The target is a Bdellovibrio toxin, possibly just one domain of it: MKRINADKNRKIQRERGHSIEEVVTEGVLLDVRANPKYPKQFVEIYFFKDYVWAVVTAEDPERYITMYKSRKLKKEYGL

The starting antibody Fv, numbered sequentially along each chain, is: VH: QVQLQQPGTDLVKPGASVKLSCKASGYTFTSYNMHWVKQRPGQGLEWIGNIHFVLGTTNQNEKFKNKATLTVDKSSSTAYMHLSSLTSEDSAVYYCAILDYLSLYWGQGTTLTVSS VL: DIVMTQSQKFMSTSVGDRVSVTCKASQNKEVTVAWYQQKPGQSPKALIYSFDSRHSGVPDRFTGSGSGTDFTLTISDVQSEDLTEYFCEQQYGTIRTFGGGTKLEIK

Modelled complex:
């Protein structure tokens, strides 16, 4: 599993109700895309608990940066 | 590690239909989309579409919407592509492929020959 | 739809040379670009993902580069096994398209 800042992960869990670890281990991976703003960052797209989640990742070092729910992506993948 | 198994060849007559298979084994949760790609001799690669093994949702190249129908059988981890109303234009190698991060990992392909 | 064009269908080179295979996108969209090698009678094998990231086990003589609409696969110190065909690929949203391919041949 990629690394994540512990304080960021706790903030995400508190504010969004789920951790990145939960989503990436228990979610259904739909796709992976380049991040439009940051070419060395990528977006892993998951379906989890009836939402579509965008999990932002990076390389060098491999890490999770953040995640968010997206109604736009949910519609795009026909969910 | 993932393995994709496709039959090596299939020979069919014009006007018939065929159902091509791709069995995945060693598959992980990192990606469940099965992609299909056509390659005619001396020509490039054409993405046909994909299907999600778990959800059954599809995305297809508009060019192939009336030619190819994608299905999956979750219990056997097998994806299928049904090609209808075959012509010589459909003679090609058909690959299945899965996403390995941001690029495709390919099966060995099925050579389909449409000949009278 | 985004068309990926590899304008050079054939390129002549020699073992030990540096060669660059080019790929041009028809639109400046935020796409993901990958590169594949295909040897005769084999399926494509991924070399590069996300413009310039090398897959594990791919020799470091393969380098991806480019931005906007212009993308390049550079092979330094060409080996005899590199004299084969290369395809670029892009993804925009859920759609994927491929370049027409470039065959490297011995000079």

None of these binders has been made or assayed, so every structure and binding effect is a prediction.

## Design 1: light-chain 30

With E to D at light-chain position 30, the binder is predicted to underperform the starting design, our current lead. In CDR-L1, E30 rests against P36 in a target loop. Aspartate keeps the charge but may fall short of the proline, though the variant gives no reliable pose to check.

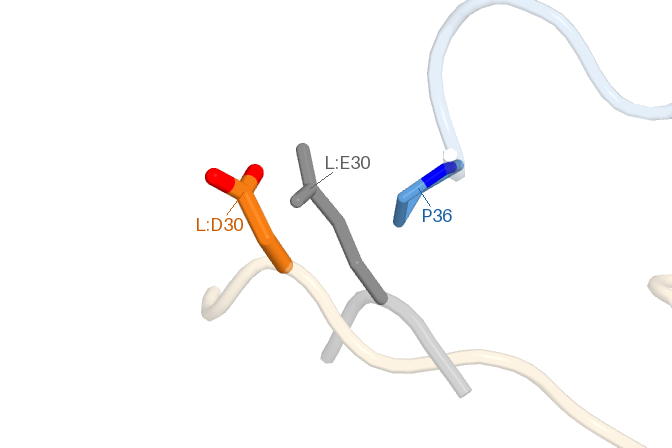
Light-chain E to D at position 30 near target P36, with the old side chain gray, the new one orange and target residues blue. In every panel, a dashed line is a polar contact in that particular model; some don't hold up in repeat predictions, and the text doesn't count them.

## Design 2: light-chain 30 and 32

Next come light-chain E to G at position 30 and T to E at position 32, probably binding more loosely than the current lead. Glycine removes the side chain that meets target P36, while glutamate puts a charge where T32 grazes target A34. Either could be responsible, and the complex cannot be modelled with confidence.

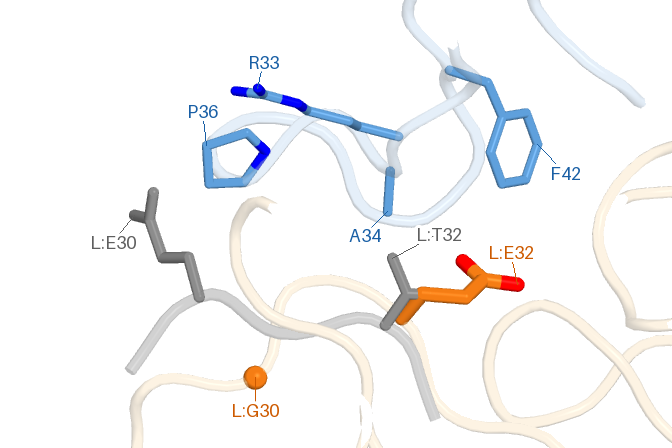
Light-chain T to E at position 32 and E to G at position 30, with target R33, A34 and P36.

## Design 3: a mutation in each of three loops

Carrying heavy-chain S to T at position 31 and L to G at position 102, plus light-chain E to D at position 30, the binder is expected to attach less firmly than the current lead. Heavy-chain S31 only brushes target L29, but L102 in CDR-H3 lies against target V32, R33 and F42, which glycine has no side chain to cover. The pose is uncertain, however, and the light-chain mutation already hurt alone.

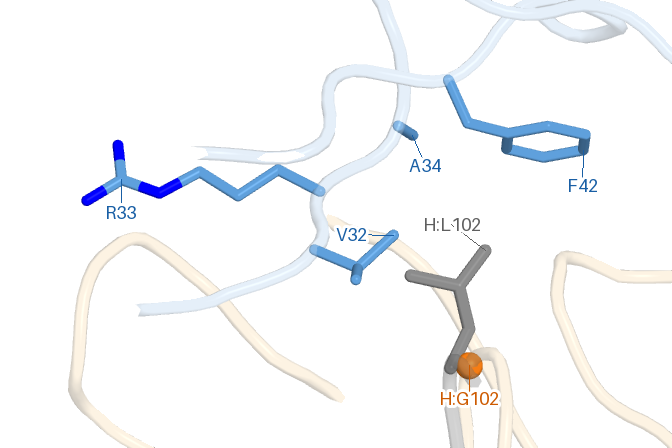
Heavy-chain L to G at position 102, overlaid on the earlier pose, with target V32, R33 and F42.

## Design 4: heavy-chain 101

It would seem from the prediction that Y to F at heavy-chain position 101 leaves affinity lower than the current lead's. This CDR-H3 tyrosine packs against target F42, as phenylalanine should be able to. No dependable pose emerges, so I can only infer that the hydroxyl matters.

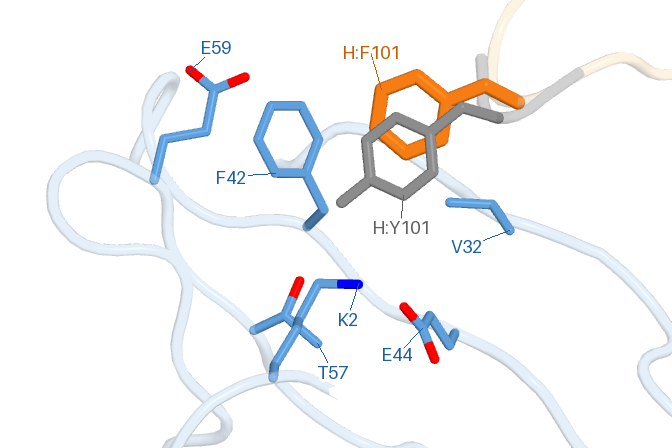
Heavy-chain Y to F at position 101, with target F42, E44 and T57.

## Design 5: heavy-chain 101, light-chain 30 and 94

Heavy-chain Y to Q at position 101, with light-chain E to F at position 30 and T to W at position 94, is predicted to reduce affinity relative to the current lead. The ring beside target F42 disappears, and bulky aromatics replace the residues touching target P36 and Y77. Lost packing and crowding are both plausible, but the binder cannot be placed reliably.

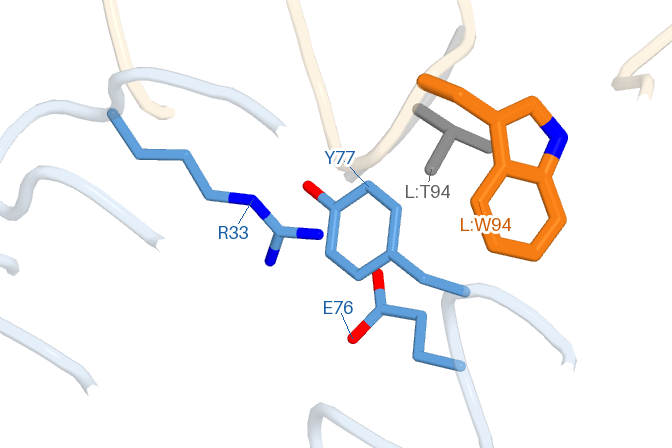
Light-chain T to W at position 94, overlaid on the earlier pose, with target R33, E76 and Y77.

## Design 6: heavy-chain 57

With T to R at heavy-chain position 57, the binder is computed to fall behind the current lead. This CDR-H2 threonine just reaches target Y77 and L79. A long, charged arginine may suit those hydrophobic neighbours poorly, though there is no trustworthy pose to show it.

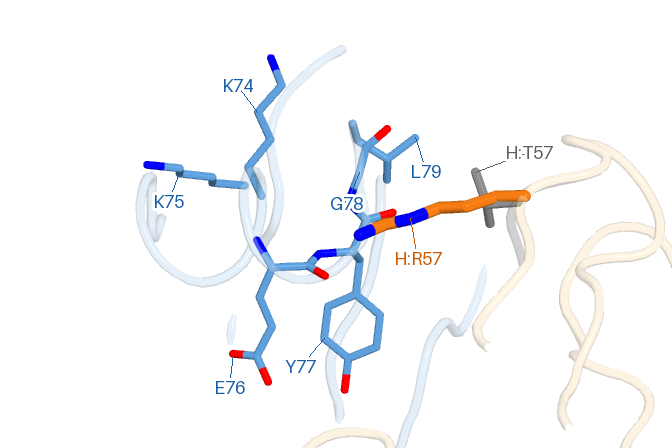
Heavy-chain T to R at position 57, overlaid on the earlier pose, with target Y77 and L79.

## Design 7: heavy-chain 99, light-chain 30

Here we have L to I at heavy-chain position 99 and E to A at light-chain position 30, predicted to bind far more loosely than the current lead. Heavy-chain L99 packs against target V32, and isoleucine moves the branch closer to the backbone. Alanine trims the side chain facing target P36. The pose is unresolved, and the effects cannot be separated.

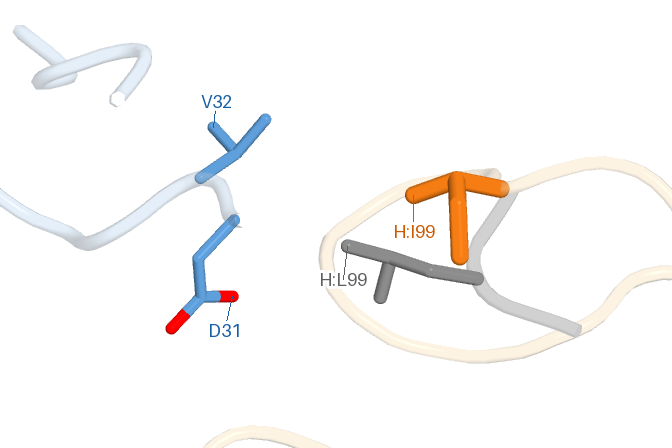
Heavy-chain L to I at position 99, with target D31 and V32.

## Design 8: heavy-chain 102

Carrying L to T at heavy-chain position 102, the binder is expected to attach more firmly, and it becomes the current lead. Threonine keeps leucine's packing on target V32 and R33 but lets go of F42, as does neighbouring Y101. Meanwhile heavy-chain L99 gains target D31, and light-chain F51 gains target A34. The smaller side chain may let the loops settle closer to this strand.

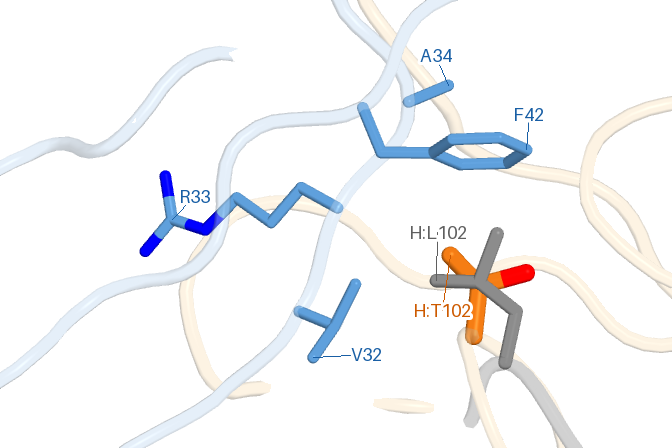
Heavy-chain L to T at position 102, with target V32, R33 and F42.

## Design 9: heavy-chain 55, light-chain 32

In the model, L to F at heavy-chain position 55 with T to L at light-chain position 32 seems to leave affinity far below the current lead's. Phenylalanine adds target V28 and L30 to leucine's contacts with F47 and L79. Light-chain L32 packs on target R33 and A34 but cannot make threonine's hydrogen bond to the A34 backbone.

The pose shifts, separating heavy-chain L99 from target D31, heavy-chain T102 from R33, and light-chain Y49 from F42. The added bulk apparently costs more than it buys.

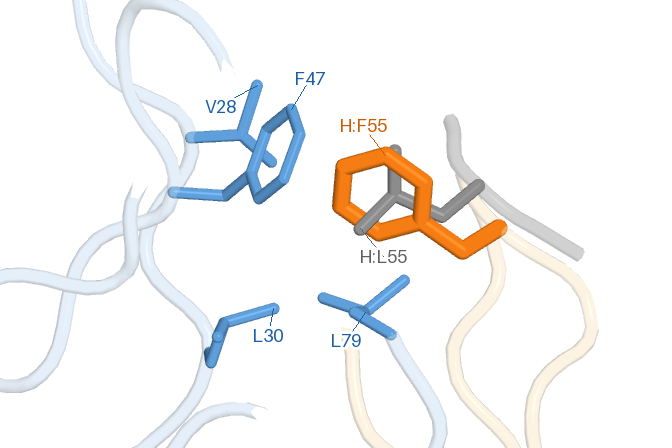
Heavy-chain L to F at position 55, with target V28, L30, F47 and L79.

## Design 10: heavy-chain 101

Y to S at heavy-chain position 101, compared with the current lead, is predicted to reduce affinity sharply. The tyrosine now only skims target V32 and E62, and the variant has no credible pose, so the contacts do not explain the drop. Given the phenylalanine result, I suspect ring and hydroxyl are needed together.

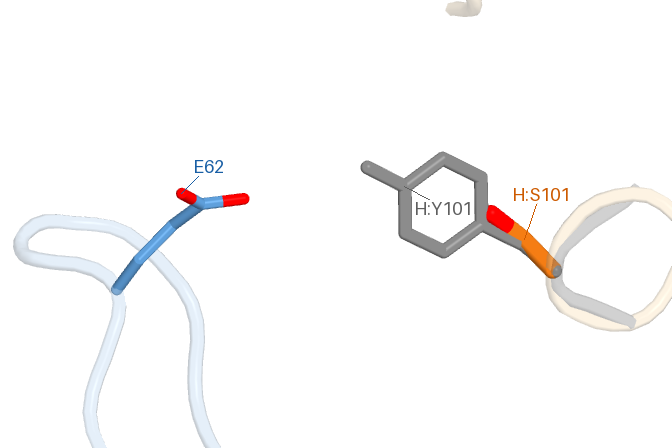
Heavy-chain Y to S at position 101, overlaid on the earlier pose, with target E62.

## Design 11: light-chain 30 and 93

With light-chain E to K at position 30 and G to Y at position 93, the binder is predicted to trail the current lead badly. Lysine reverses the charge beside target P36. In CDR-L3, tyrosine puts a rigid ring where glycine lightly touches target D31, R33, E76 and Y77. Lacking a firm pose, we cannot say which matters more.

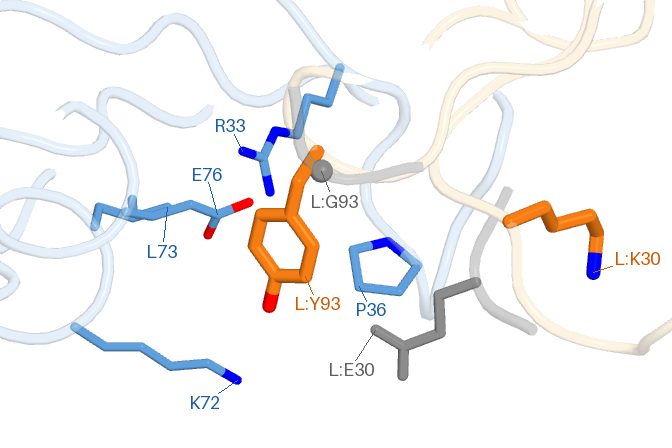
Light-chain G to Y at position 93 and E to K at position 30, overlaid on the earlier pose, with target P36, K72 and E76.

## Design 12: light-chain 51, 52 and 93

Now take light-chain F to Y at position 51, D to S at position 52 and G to Q at position 93, predicted to bind more tightly than the current lead, which this design replaces. In CDR-L2, Y51 keeps the packing on target A34, while S52 gives up a salt bridge to target K40 and merely grazes P39. Q93 packs against and hydrogen bonds to E76 on a target helix. A flexible amide suits that carboxylate, but no mutation here is isolated.

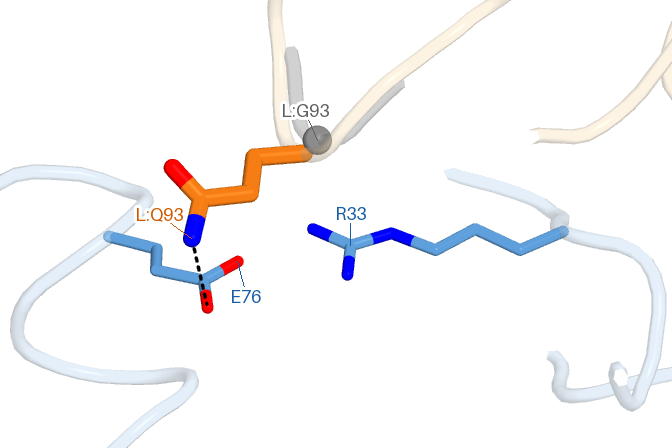
Light-chain G to Q at position 93, with target R33 and E76.

## Design 13: heavy-chain 31

Carrying S to T at heavy-chain position 31, the binder is expected to attach about as firmly as the current lead, which stays. Both side chains make only glancing contact with target L29 from CDR-H1, so the extra methyl seems to add little.

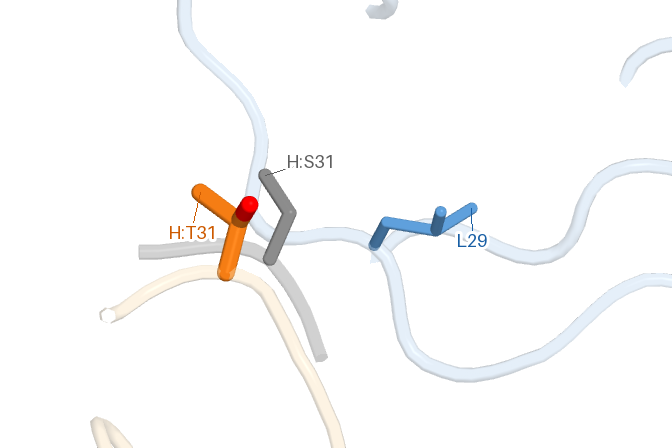
Heavy-chain S to T at position 31, with target L29.

## Design 14: heavy-chain 99, light-chain 29

It would seem that L to Q at heavy-chain position 99 with K to G at light-chain position 29 leaves predicted affinity higher, making this the current lead. Glutamine trades leucine's packing on target D31 and V32 for a hydrogen bond to D31. Heavy-chain Y101 now packs on target V32 and F42 and hydrogen bonds to E44.

Heavy-chain L55 loses target F47 and L79, and light-chain E30 leaves P36. Pairing an amide with the aspartate is an attractive explanation. Light-chain position 29 has no steady target contact either way, but glycine could contribute by reshaping its loop.

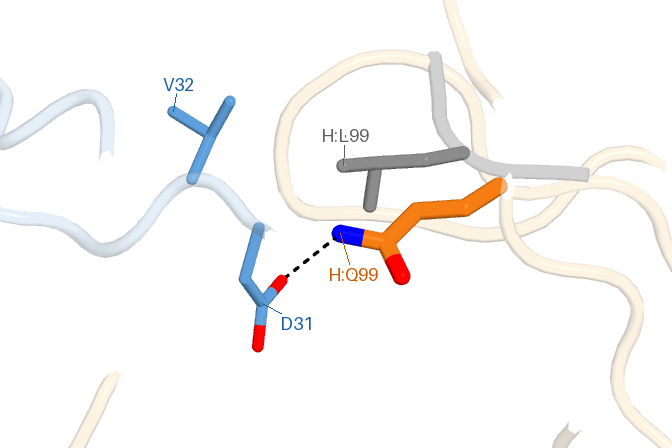
Heavy-chain L to Q at position 99, with target D31 and V32.

## Design 15: heavy-chain 31 and 57, light-chain 92

Heavy-chain S to T at position 31 and T to V at position 57, with light-chain Y to H at position 92, are predicted to roughly preserve the current lead's affinity and are not kept. Heavy-chain T31 now packs on target L29, and V57 on Y77 and L79, while light-chain position 92 still makes no steady contact. Heavy-chain L55 gains target L30 and F47, and light-chain E30 regains P36. Why this extra packing brings no benefit is unclear.

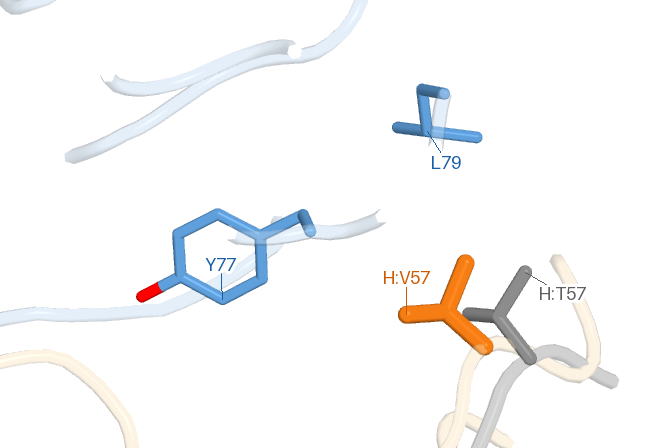
Heavy-chain T to V at position 57, with target Y77 and L79.

## Design 16: light-chain 30

With E to D at light-chain position 30, the binder is predicted to roughly match the current lead, which stands. E30 now forms a salt bridge with target K72, whereas aspartate only brushes P36. That bridge appears dispensable. The same mutation hurt the starting design, so its effect evidently depends on the surrounding interface.

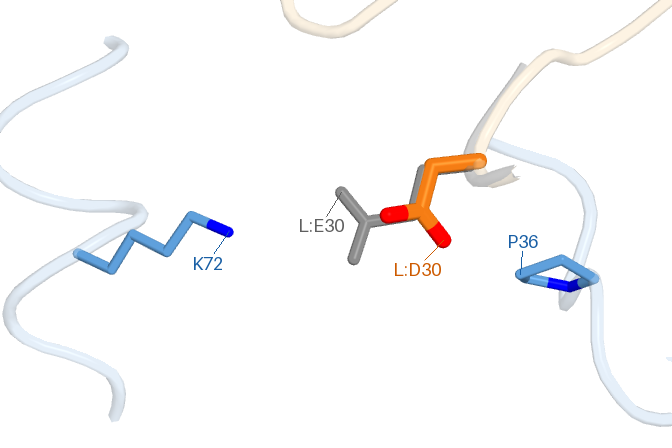
Light-chain E to D at position 30, with target P36 and K72.

## What the target wants

The best overall is design 14, which also carries the mutations of designs 8 and 12. It is predicted to bind far better than the start, with moderate confidence in its interface. Its sequence is: VH: QVQLQQPGTDLVKPGASVKLSCKASGYTFTSYNMHWVKQRPGQGLEWIGNIHFVLGTTNQNEKFKNKATLTVDKSSSTAYMHLSSLTSEDSAVYYCAIQDYTSLYWGQGTTLTVSS VL: DIVMTQSQKFMSTSVGDRVSVTCKASQNGEVTVAWYQQKPGQSPKALIYSYSSRHSGVPDRFTGSGSGTDFTLTISDVQSEDLTEYFCEQQYQTIRTFGGGTKLEIK

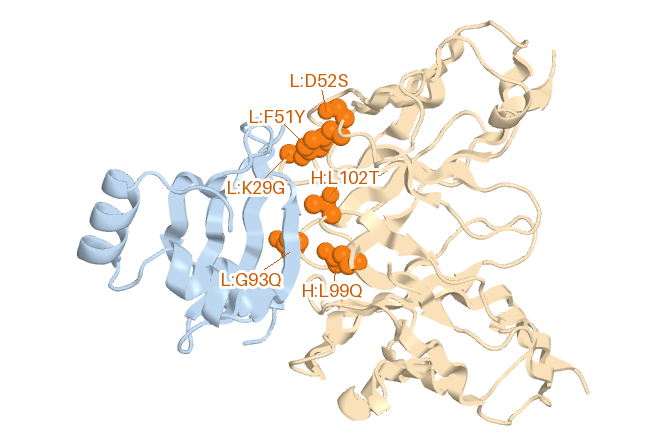
The final complex, with the target pale blue, the binder pale orange and side chains that differ from the start as orange spheres.

The predictions favor a binder that follows the target strand from V28 to A34. Heavy-chain N33 and H52 and light-chain T32 hydrogen bond to its backbone, while heavy-chain Y32, V54 and L55 cover target V28 and L29. Light-chain Y51 lies against target A34.

In CDR-H3 they favor a compact threonine at position 102 and tyrosine at 101, whose ring meets target V32 and F42 and whose hydroxyl reaches E44 and T57. Light-chain Y49 also covers F42 and hydrogen bonds to target E59.

Amides appear to suit the target's acids, with heavy-chain Q99 and light-chain Q91 at D31 and light-chain Q93 at E76, although Q99 and Q93 each arrived with other mutations. Light-chain T94 sits against target E76 and Y77. An acidic residue remains the safest choice at light-chain 30, but the salt bridges to target K40 and K72 look optional.

The predictions argue against replacing heavy-chain Y101 or putting arginine at heavy-chain 57. Less certainly, since they appeared only in combinations, they disfavor large aromatics at heavy-chain 55 and light-chain 93 and 94, and replacing light-chain T32.